Researcher: The target is a MaoC-like domain-containing protein from Actinomycetes, possibly one domain of a longer chain, and the binder is a nanobody of 123 residues.

Target sequence: MSARIEVRVGDVIAAGPRRTGYPEWNRFAAVNDEFVPIHMDDDEGRRAGYPGAIAMGRLQWSYAHRMLREWQPGARVVALALQFRGPTLRGALFDVKARVTEVREEAGDRVVDLALWIEDEAGTVLAPGTATVAVPARRRDGRASAAEDQR

Starting nanobody: QVQLVESGGGLAKPGGSLRLSCVATGTFNFIGDAGWYRQAPGKDRELVAEIANDGSTVYADSVKGRFTISRDDAKNAVYLQMSDLKSEDTAVYYCNIEGFSFDPDIVLLRDYWGQGTRVTVSS

Modelled complex:
């Protein structure tokens, strides 16, 4: 059972620093049938104009999705968009962060808009974006069972 | 824009069967997680069944063993086979679909809902 947590404009959340490489990327490729050379081989990344192999945009997006779900258990992610402007290299540290930009009530749900972004260790924004989550007044929507997130 | 078209509702007798269909059209690359929800008059909307992109499913306790959710990604469709219908299954049923859209540099998920299809189970 989740208690409704007070959410205010200006609140900041972060997933915490993370590194990924071929183990994470290959697992994601196998699950999503996304076998693209620039994610699998440093030489292919360089041929594409990067310093080496780069992380998949969809994988990086999935970390943002997880962060939102963990921040507000029981919430439904209504929208989540990221625009990738810079690569995340193999083994590089990155963090997903967000700031609450609006809070409103719609049909008994608390609806929260956020700005979010992925940044590297130096604080350079690799991917800006936006999100909207709906937090029900009570735990009555089935998409957001917190008990099923333990893996 | 994405549009969901629901069909298959109607009147059934107790113990009967119905099959609901939800077809998504519009500008998106594929369906992520999808599900069926229902709302009886005067009650809150509740989950009936959910099916993830990988095919895994979750069912409300009240429908386990009687309802089956499935998906056909080639048709962008989600189905709910309802068997052994009971009067308490009477409700408006809503399809819910996550739509993923990819541009070269953009990844977007958006949540979509159908208009609803009525199911009535009565003697």
């Amino acid at each position: 059972m989740s208690a409704r947590i007070e959410v205010r404009v200006g609140d900041v959340i972060a997933a915490g620093p993370r590194r990924t490489g071929y183990p994470e990327w290959n697992r994601f490729a196998a699950v999503n049938d996304e076998f693209v050379p620039i994610h699998m081989d440093d030489d292919e990344g360089r041929r594409a104009g990067y310093p080496g192999a780069i992380a998949m945009g969809r994988l990086q997006w999935s970390y943002a999705h997880r962060m939102l779900r963990e921040w507000q258990p029981g919430a439904r992610v209504v929208a989540l968009a990221l625009q990738f402007r810079g690569p995340t290299l193999r083994g590089a540290l990155f963090d997903v962060k967000a700031r609450v930009t609006e809070v409103r009530e719609e049909a008994g749900d608390r609806v929260v808009d956020l700005a979010l972004w992925i940044e590297d260790e130096a604080g350079t924004v690799l991917a800006p974006g936006t999100a909207t989550v709906a937090v029900p007044a009570r735990r009555r929507d089935g998409r957001a069972s917190a008990a099923e997130d333990q893996r | 824009q994405v549009q969901l078209v629901e069909s298959g509702g109607g009147l059934a007798k107790p113990g009967g069967s119905l099959r609901l269909s939800c077809v998504a059209t519009g500008t998106f690359n594929f369906i992520g997680d999808a599900g069926w929800y229902r709302q009886a008059p005067g009650k809150d909307r509740e989950l009936v069944a959910e099916i993830a992109n990988d095919g895994s499913t979750v069912y409300a306790d009240s429908v386990k063993g009687r309802f089956t959710i499935s998906r056909d990604d080639a048709k962008n469709a989600v189905y709910l086979q309802m068997s052994d219908l009971k009067s308490e299954d009477t409700a408006v049923y809503y399809c819910n679909i996550e739509g993923f859209s990819f541009d070269p540099d953009i990844v977007l998920l958006r949540d979509y809902w159908g208009q609803g299809t009525r199911v009535t189970v009565s003697s």

Which site are we looking at?

Modeller: A patch where a strand of the target, running from R76 to Q83, lies beside helical residues including R58, W61, H65 and R69. Numbering is sequential along each chain, with no antibody scheme. Every structure and effect on binding here is a computed prediction, with nothing measured. The starting nanobody has no reliable pose on the target. It is our first reference, meaning the best design so far, against which a variant is compared.

Researcher: What happens with D to H at position 105, in CDR3?

Modeller: The modelled interaction gets stronger, and this variant becomes the reference. The nanobody now settles into a pose, with the backbone of H105 hydrogen bonded to the backbone of target F84. That bond doesn't use the side chain, so the benefit may come from removing aspartate's charge or changing the loop's preferred shape.

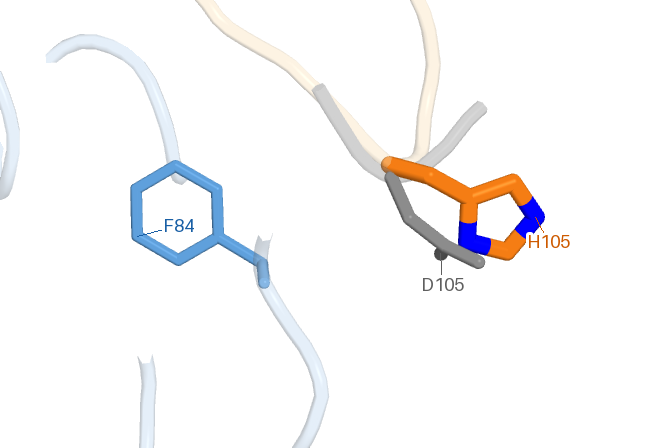
D to H at position 105 beside target F84, with the old side chain gray, the new one orange and target residues blue. Dashes in these pictures mark polar contacts in a single prediction; only those that persist from model to model count as bonds in the text.

Researcher: And H to V at that same position?

Modeller: Predicted binding is about the same, so H105 stays. Valine makes the same backbone bond with target F84. Since two such different side chains serve, histidine's ring seems to offer nothing essential.

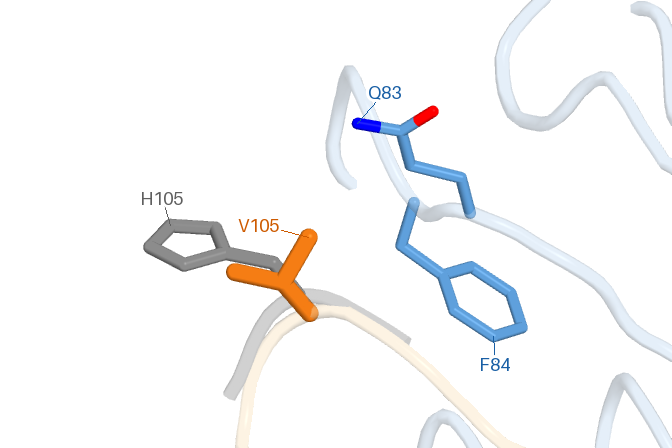
H to V at position 105, with target Q83 and F84.

Researcher: What about F to E at position 102, also in CDR3?

Modeller: That is a large predicted loss, and F102 is retained. The phenylalanine rests against target R58, whereas the glutamate variant has no dependable pose. An acid might look like a natural partner for arginine, but arginine also pairs well with aromatic rings, and that broad surface is probably what matters here.

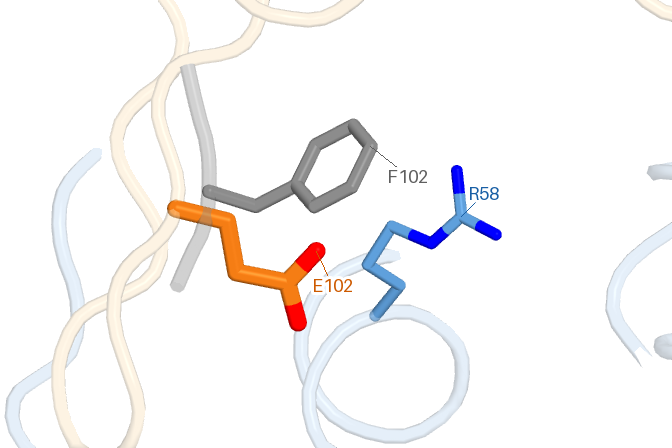
F to E at position 102, with target R58.

Researcher: How does D to E at position 111, late in CDR3, fare?

Modeller: It is predicted to boost binding greatly, and it joins H105 in the reference. Both acids form a salt bridge with target R76, lie against target V78 and share a backbone hydrogen bond with it. Glutamate's extra carbon may ease the geometry in this design, but the contacts don't explain so large a gain.

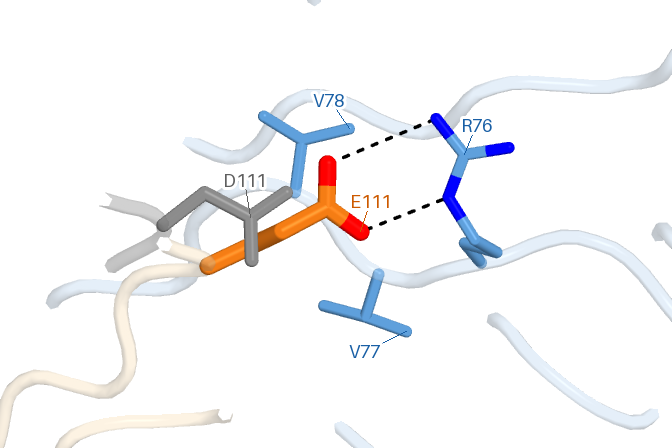
D to E at position 111, with target R76, V77 and V78.

Researcher: What does F to Y at position 102 do?

Modeller: The modelled interaction is essentially unchanged, so the reference keeps F102. Tyrosine preserves the packing against target R58 and adds a hydrogen bond to it, with no net benefit. Taken with the glutamate result, this suggests that the ring is the useful part.

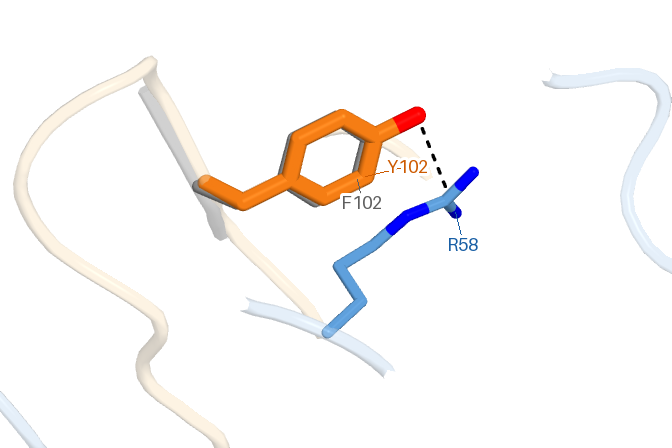
F to Y at position 102, with target R58.

Researcher: And R to G at position 110, in CDR3?

Modeller: It is predicted to impair binding severely, and R110 stays. The arginine only grazes target V78 and A79, yet with glycine the nanobody no longer finds a convincing pose. Its neighbours, L109 and E111, both bond to the target strand through their backbones, so glycine's flexibility may unsettle a stretch that needs to lie extended.

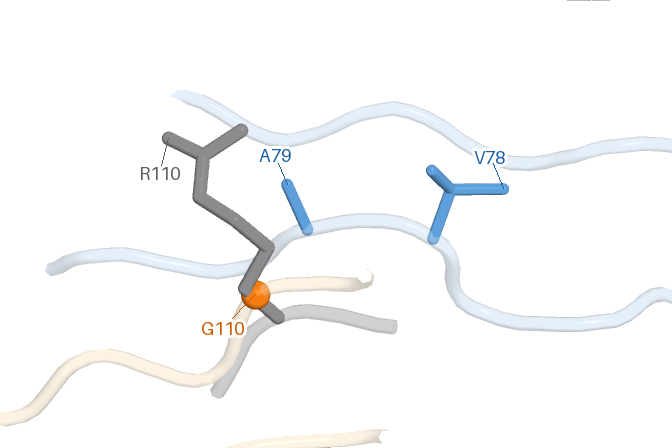
R to G at position 110, with target V78 and A79.

Researcher: What about L to S at position 109, next door?

Modeller: The modelled interaction gets weaker, and the mutation is dropped. Serine keeps leucine's backbone hydrogen bond with target L80 and still touches target W61, while binder F30 gains packing against target R58. A small polar side chain presumably covers the tryptophan less well, which costs something in this design.

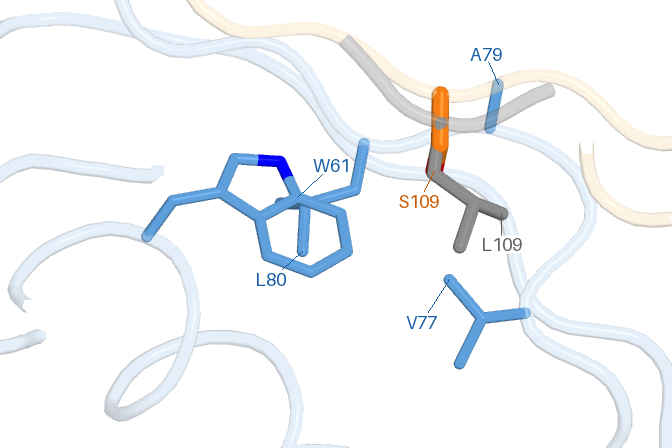
L to S at position 109, with target W61, V77, A79 and L80.

Researcher: Suppose I to F at position 106, in CDR3, comes together with R to G at position 110?

Modeller: The pair gives a large predicted loss, and neither is kept. I106 lies against target Q83; phenylalanine reaches target A81 as well, and the backbone of binder H105 gains a hydrogen bond to Q83. G110 brushes target V78 and A79, as arginine does. Glycine alone is very damaging in the predictions, so it is the likely cause, and the effect of F106 by itself remains unknown.

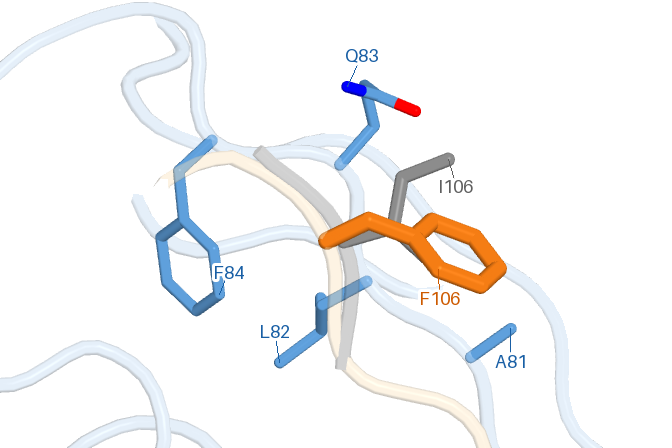
I to F at position 106, with target A81, L82, Q83 and F84.

Researcher: What comes of Y to R at position 59, in CDR2?

Modeller: There is no clear predicted gain or loss, and the reference stands. The pose shifts, but neither tyrosine nor arginine makes lasting contact with the target, which may be why so different a side chain is tolerated.

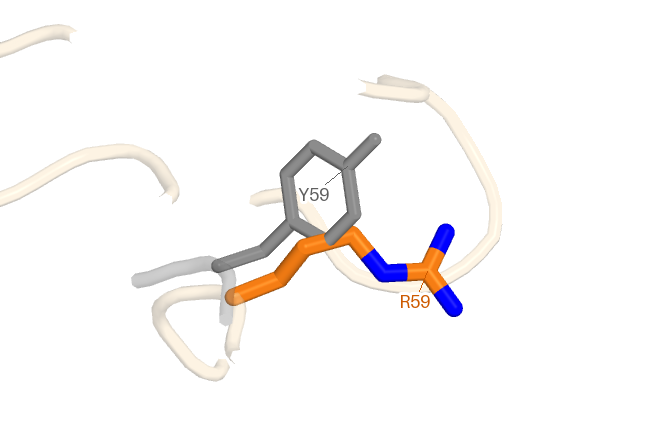
Y to R at position 59, with no target residue near enough to be drawn.

Researcher: How about D to L at position 33, in CDR1, with V to I at position 58, in CDR2?

Modeller: Together they are predicted to diminish binding, so both are set aside. Neither original residue has a persistent target contact. L33 now leans on target R151, and binder I58 skims target R143 and A146. These lie in the target's polar C-terminal tail, which may be too mobile to reward hydrophobic packing. The loss can't be assigned to either mutation alone.

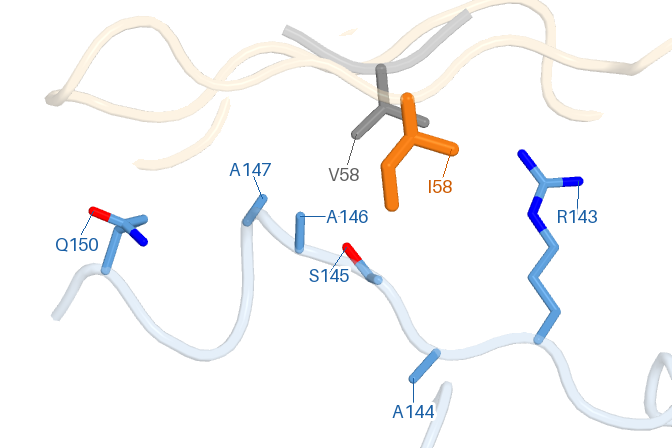
V to I at position 58, with target R143, A144, S145, A146, A147 and Q150.

Researcher: And F to A at position 30, in CDR1, with L to G at position 108, in CDR3?

Modeller: The modelled interaction gets much weaker, and the reference keeps both original residues. F30 only just reaches target R58, while L108 sits against target A81; the variant has no trustworthy pose. Glycine would both remove that packing and loosen the segment along the target strand, making it the likelier culprit, though the two mutations aren't separated.

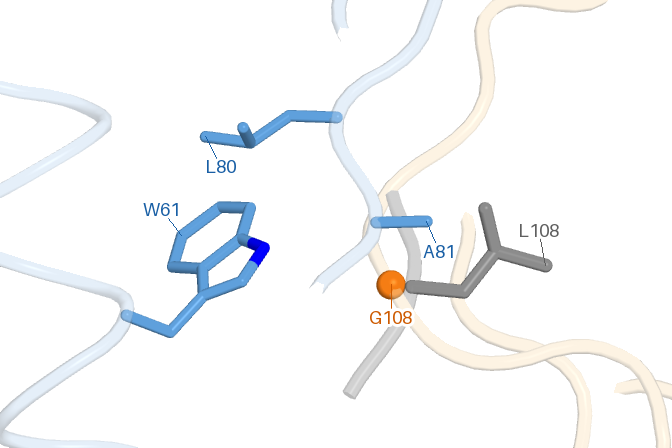
L to G at position 108, overlaid on the reference pose, with target W61, L80 and A81.

Researcher: What does F to D at position 100, in CDR3, give?

Modeller: A large predicted loss, so it isn't adopted. F100 presses against target W61, and with aspartate no well-defined pose remains. A short, charged side chain is costly to strip of water and is probably a poor cover for tryptophan's broad, mostly nonpolar face.

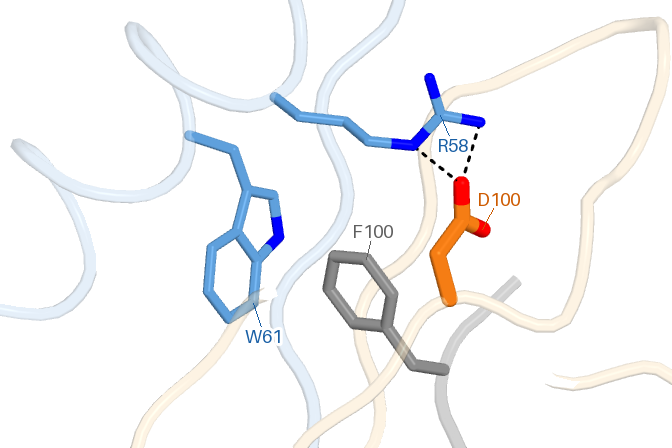
F to D at position 100, with target R58 and W61.

Researcher: What about F to T at position 30?

Modeller: Predicted binding holds about level, and F30 remains. Threonine gives up the marginal contact with target R58 at no evident cost. The ring seems dispensable here, which adds to the suspicion of G108 in the earlier pair.

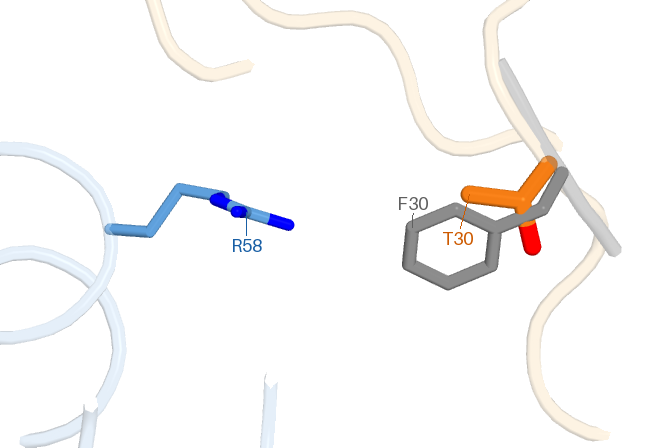
F to T at position 30, with target R58.

Researcher: And F to W at position 100?

Modeller: This is predicted to weaken binding, and the reference is unchanged. The new tryptophan lies against target W61 just as phenylalanine does, so the contacts alone don't account for the loss. The larger ring system may fit the available space less well.

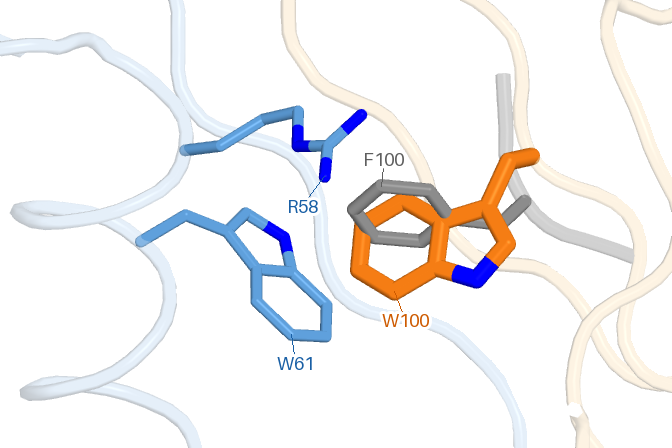
F to W at position 100, with target R58 and W61.

Researcher: What if Y to R at position 59 is combined with F to I at position 100?

Modeller: The modelled interaction gets much stronger, and both mutations enter the reference alongside H105 and E111. R59 still makes no lasting target contact, and I100 takes over the packing against target W61. Elsewhere, binder D33 and E50 gain salt bridges with target R69, and framework Y37 comes to rest against target R76. R59 alone makes little difference to the same reference, which points to I100, although the two could cooperate. A compact hydrophobic side chain may let the nanobody seat more closely than an aromatic one, without aspartate's charge penalty.

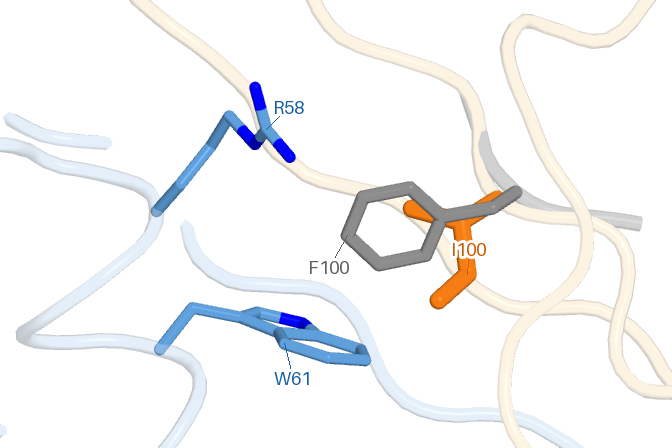
F to I at position 100, with target R58 and W61.

Researcher: From there, what about R to Y at position 59 with L to S at position 109?

Modeller: Predicted binding barely moves, so R59 and L109 stay. Position 59 has no regular target contact either way. Serine holds on to target W61 and the backbone bond with target L80, but loses leucine's packing against target V77, A79 and L80. Binder V107 also loses its packing against target R58 and its backbone hydrogen bond to W61. The contacts don't explain why serine is tolerated now; perhaps the added salt bridges make this design more forgiving.

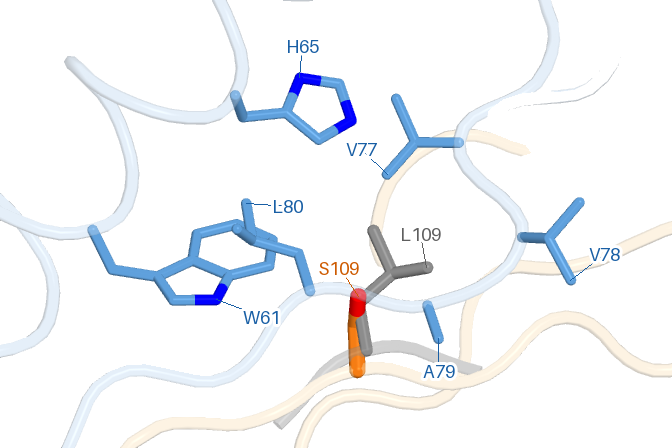
L to S at position 109, with target W61, H65, V77, V78, A79 and L80.

Researcher: And F to V at position 30 with E to D at position 111?

Modeller: The modelled interaction stays much the same, and neither is carried forward. V30 grazes target R58 as phenylalanine does. Aspartate keeps the salt bridge with target R76, plus the packing and backbone bond with target V78, losing only the packing against R76. Glutamate's earlier advantage may therefore depend on the rest of the design, unless V30 is masking a loss.

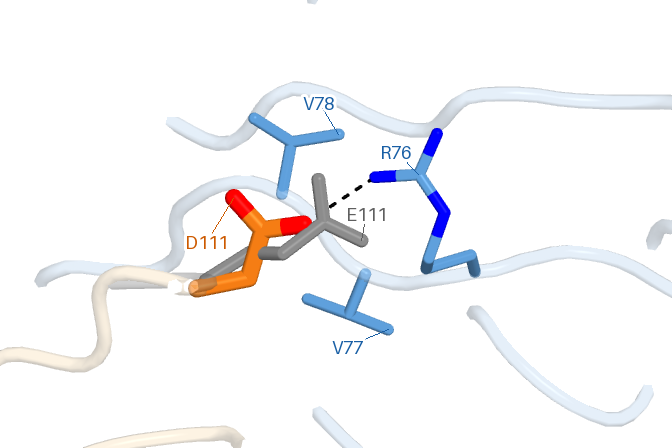
E to D at position 111, with target R76, V77 and V78.

Researcher: Which design is best overall?

Modeller: The one with Y to R at position 59, F to I at position 100, D to H at position 105 and D to E at position 111. It shows a large predicted gain over the start, with a confidently modelled interface.

Final nanobody: QVQLVESGGGLAKPGGSLRLSCVATGTFNFIGDAGWYRQAPGKDRELVAEIANDGSTVRADSVKGRFTISRDDAKNAVYLQMSDLKSEDTAVYYCNIEGISFDPHIVLLREYWGQGTRVTVSS

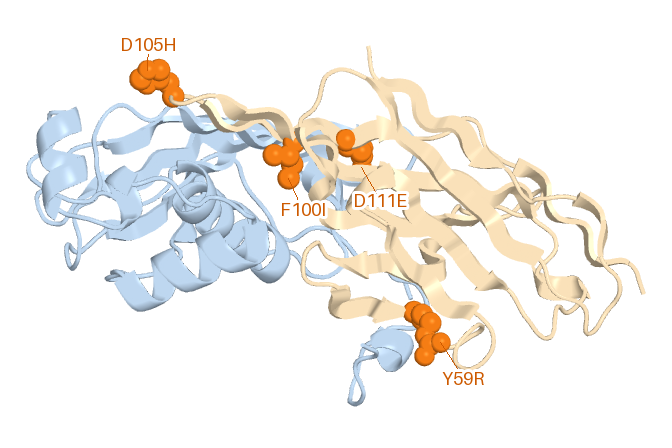
The whole final complex, with the target pale blue, the binder pale orange and side chains that differ from the start as orange spheres.

Researcher: So what does this target want from a binder?

Modeller: The predictions favor an extended CDR3 running along the target strand, with backbone bonds from binder positions 105, 107, 109 and 111 to target F84, L82, L80 and V78 respectively. Between them, binder I106 and L108 cover target Q83 and A81. Target W61 is best met by aliphatic side chains: isoleucine at 100, the untested valine at 107, and leucine at 109, where serine is tolerated only in the later design. Position 102 wants an aromatic ring against target R58, and 105 accepts histidine or valine.

Around that core, the favored design pairs charges. An acid at 111, with glutamate the safer choice, meets target R76, which framework Y37 and W113 also flank. Binder D33 and E50 pair with target R69, binder E98 hydrogen bonds to target H65, and binder R45 bridges to target D109, though it sits near the like charge of R76. Positions 30 and 59 appear permissive.

The predictions argue against glycine at 110 and probably 108, aspartate at 100 or 105, glutamate at 102, and the bulk of tryptophan at 100.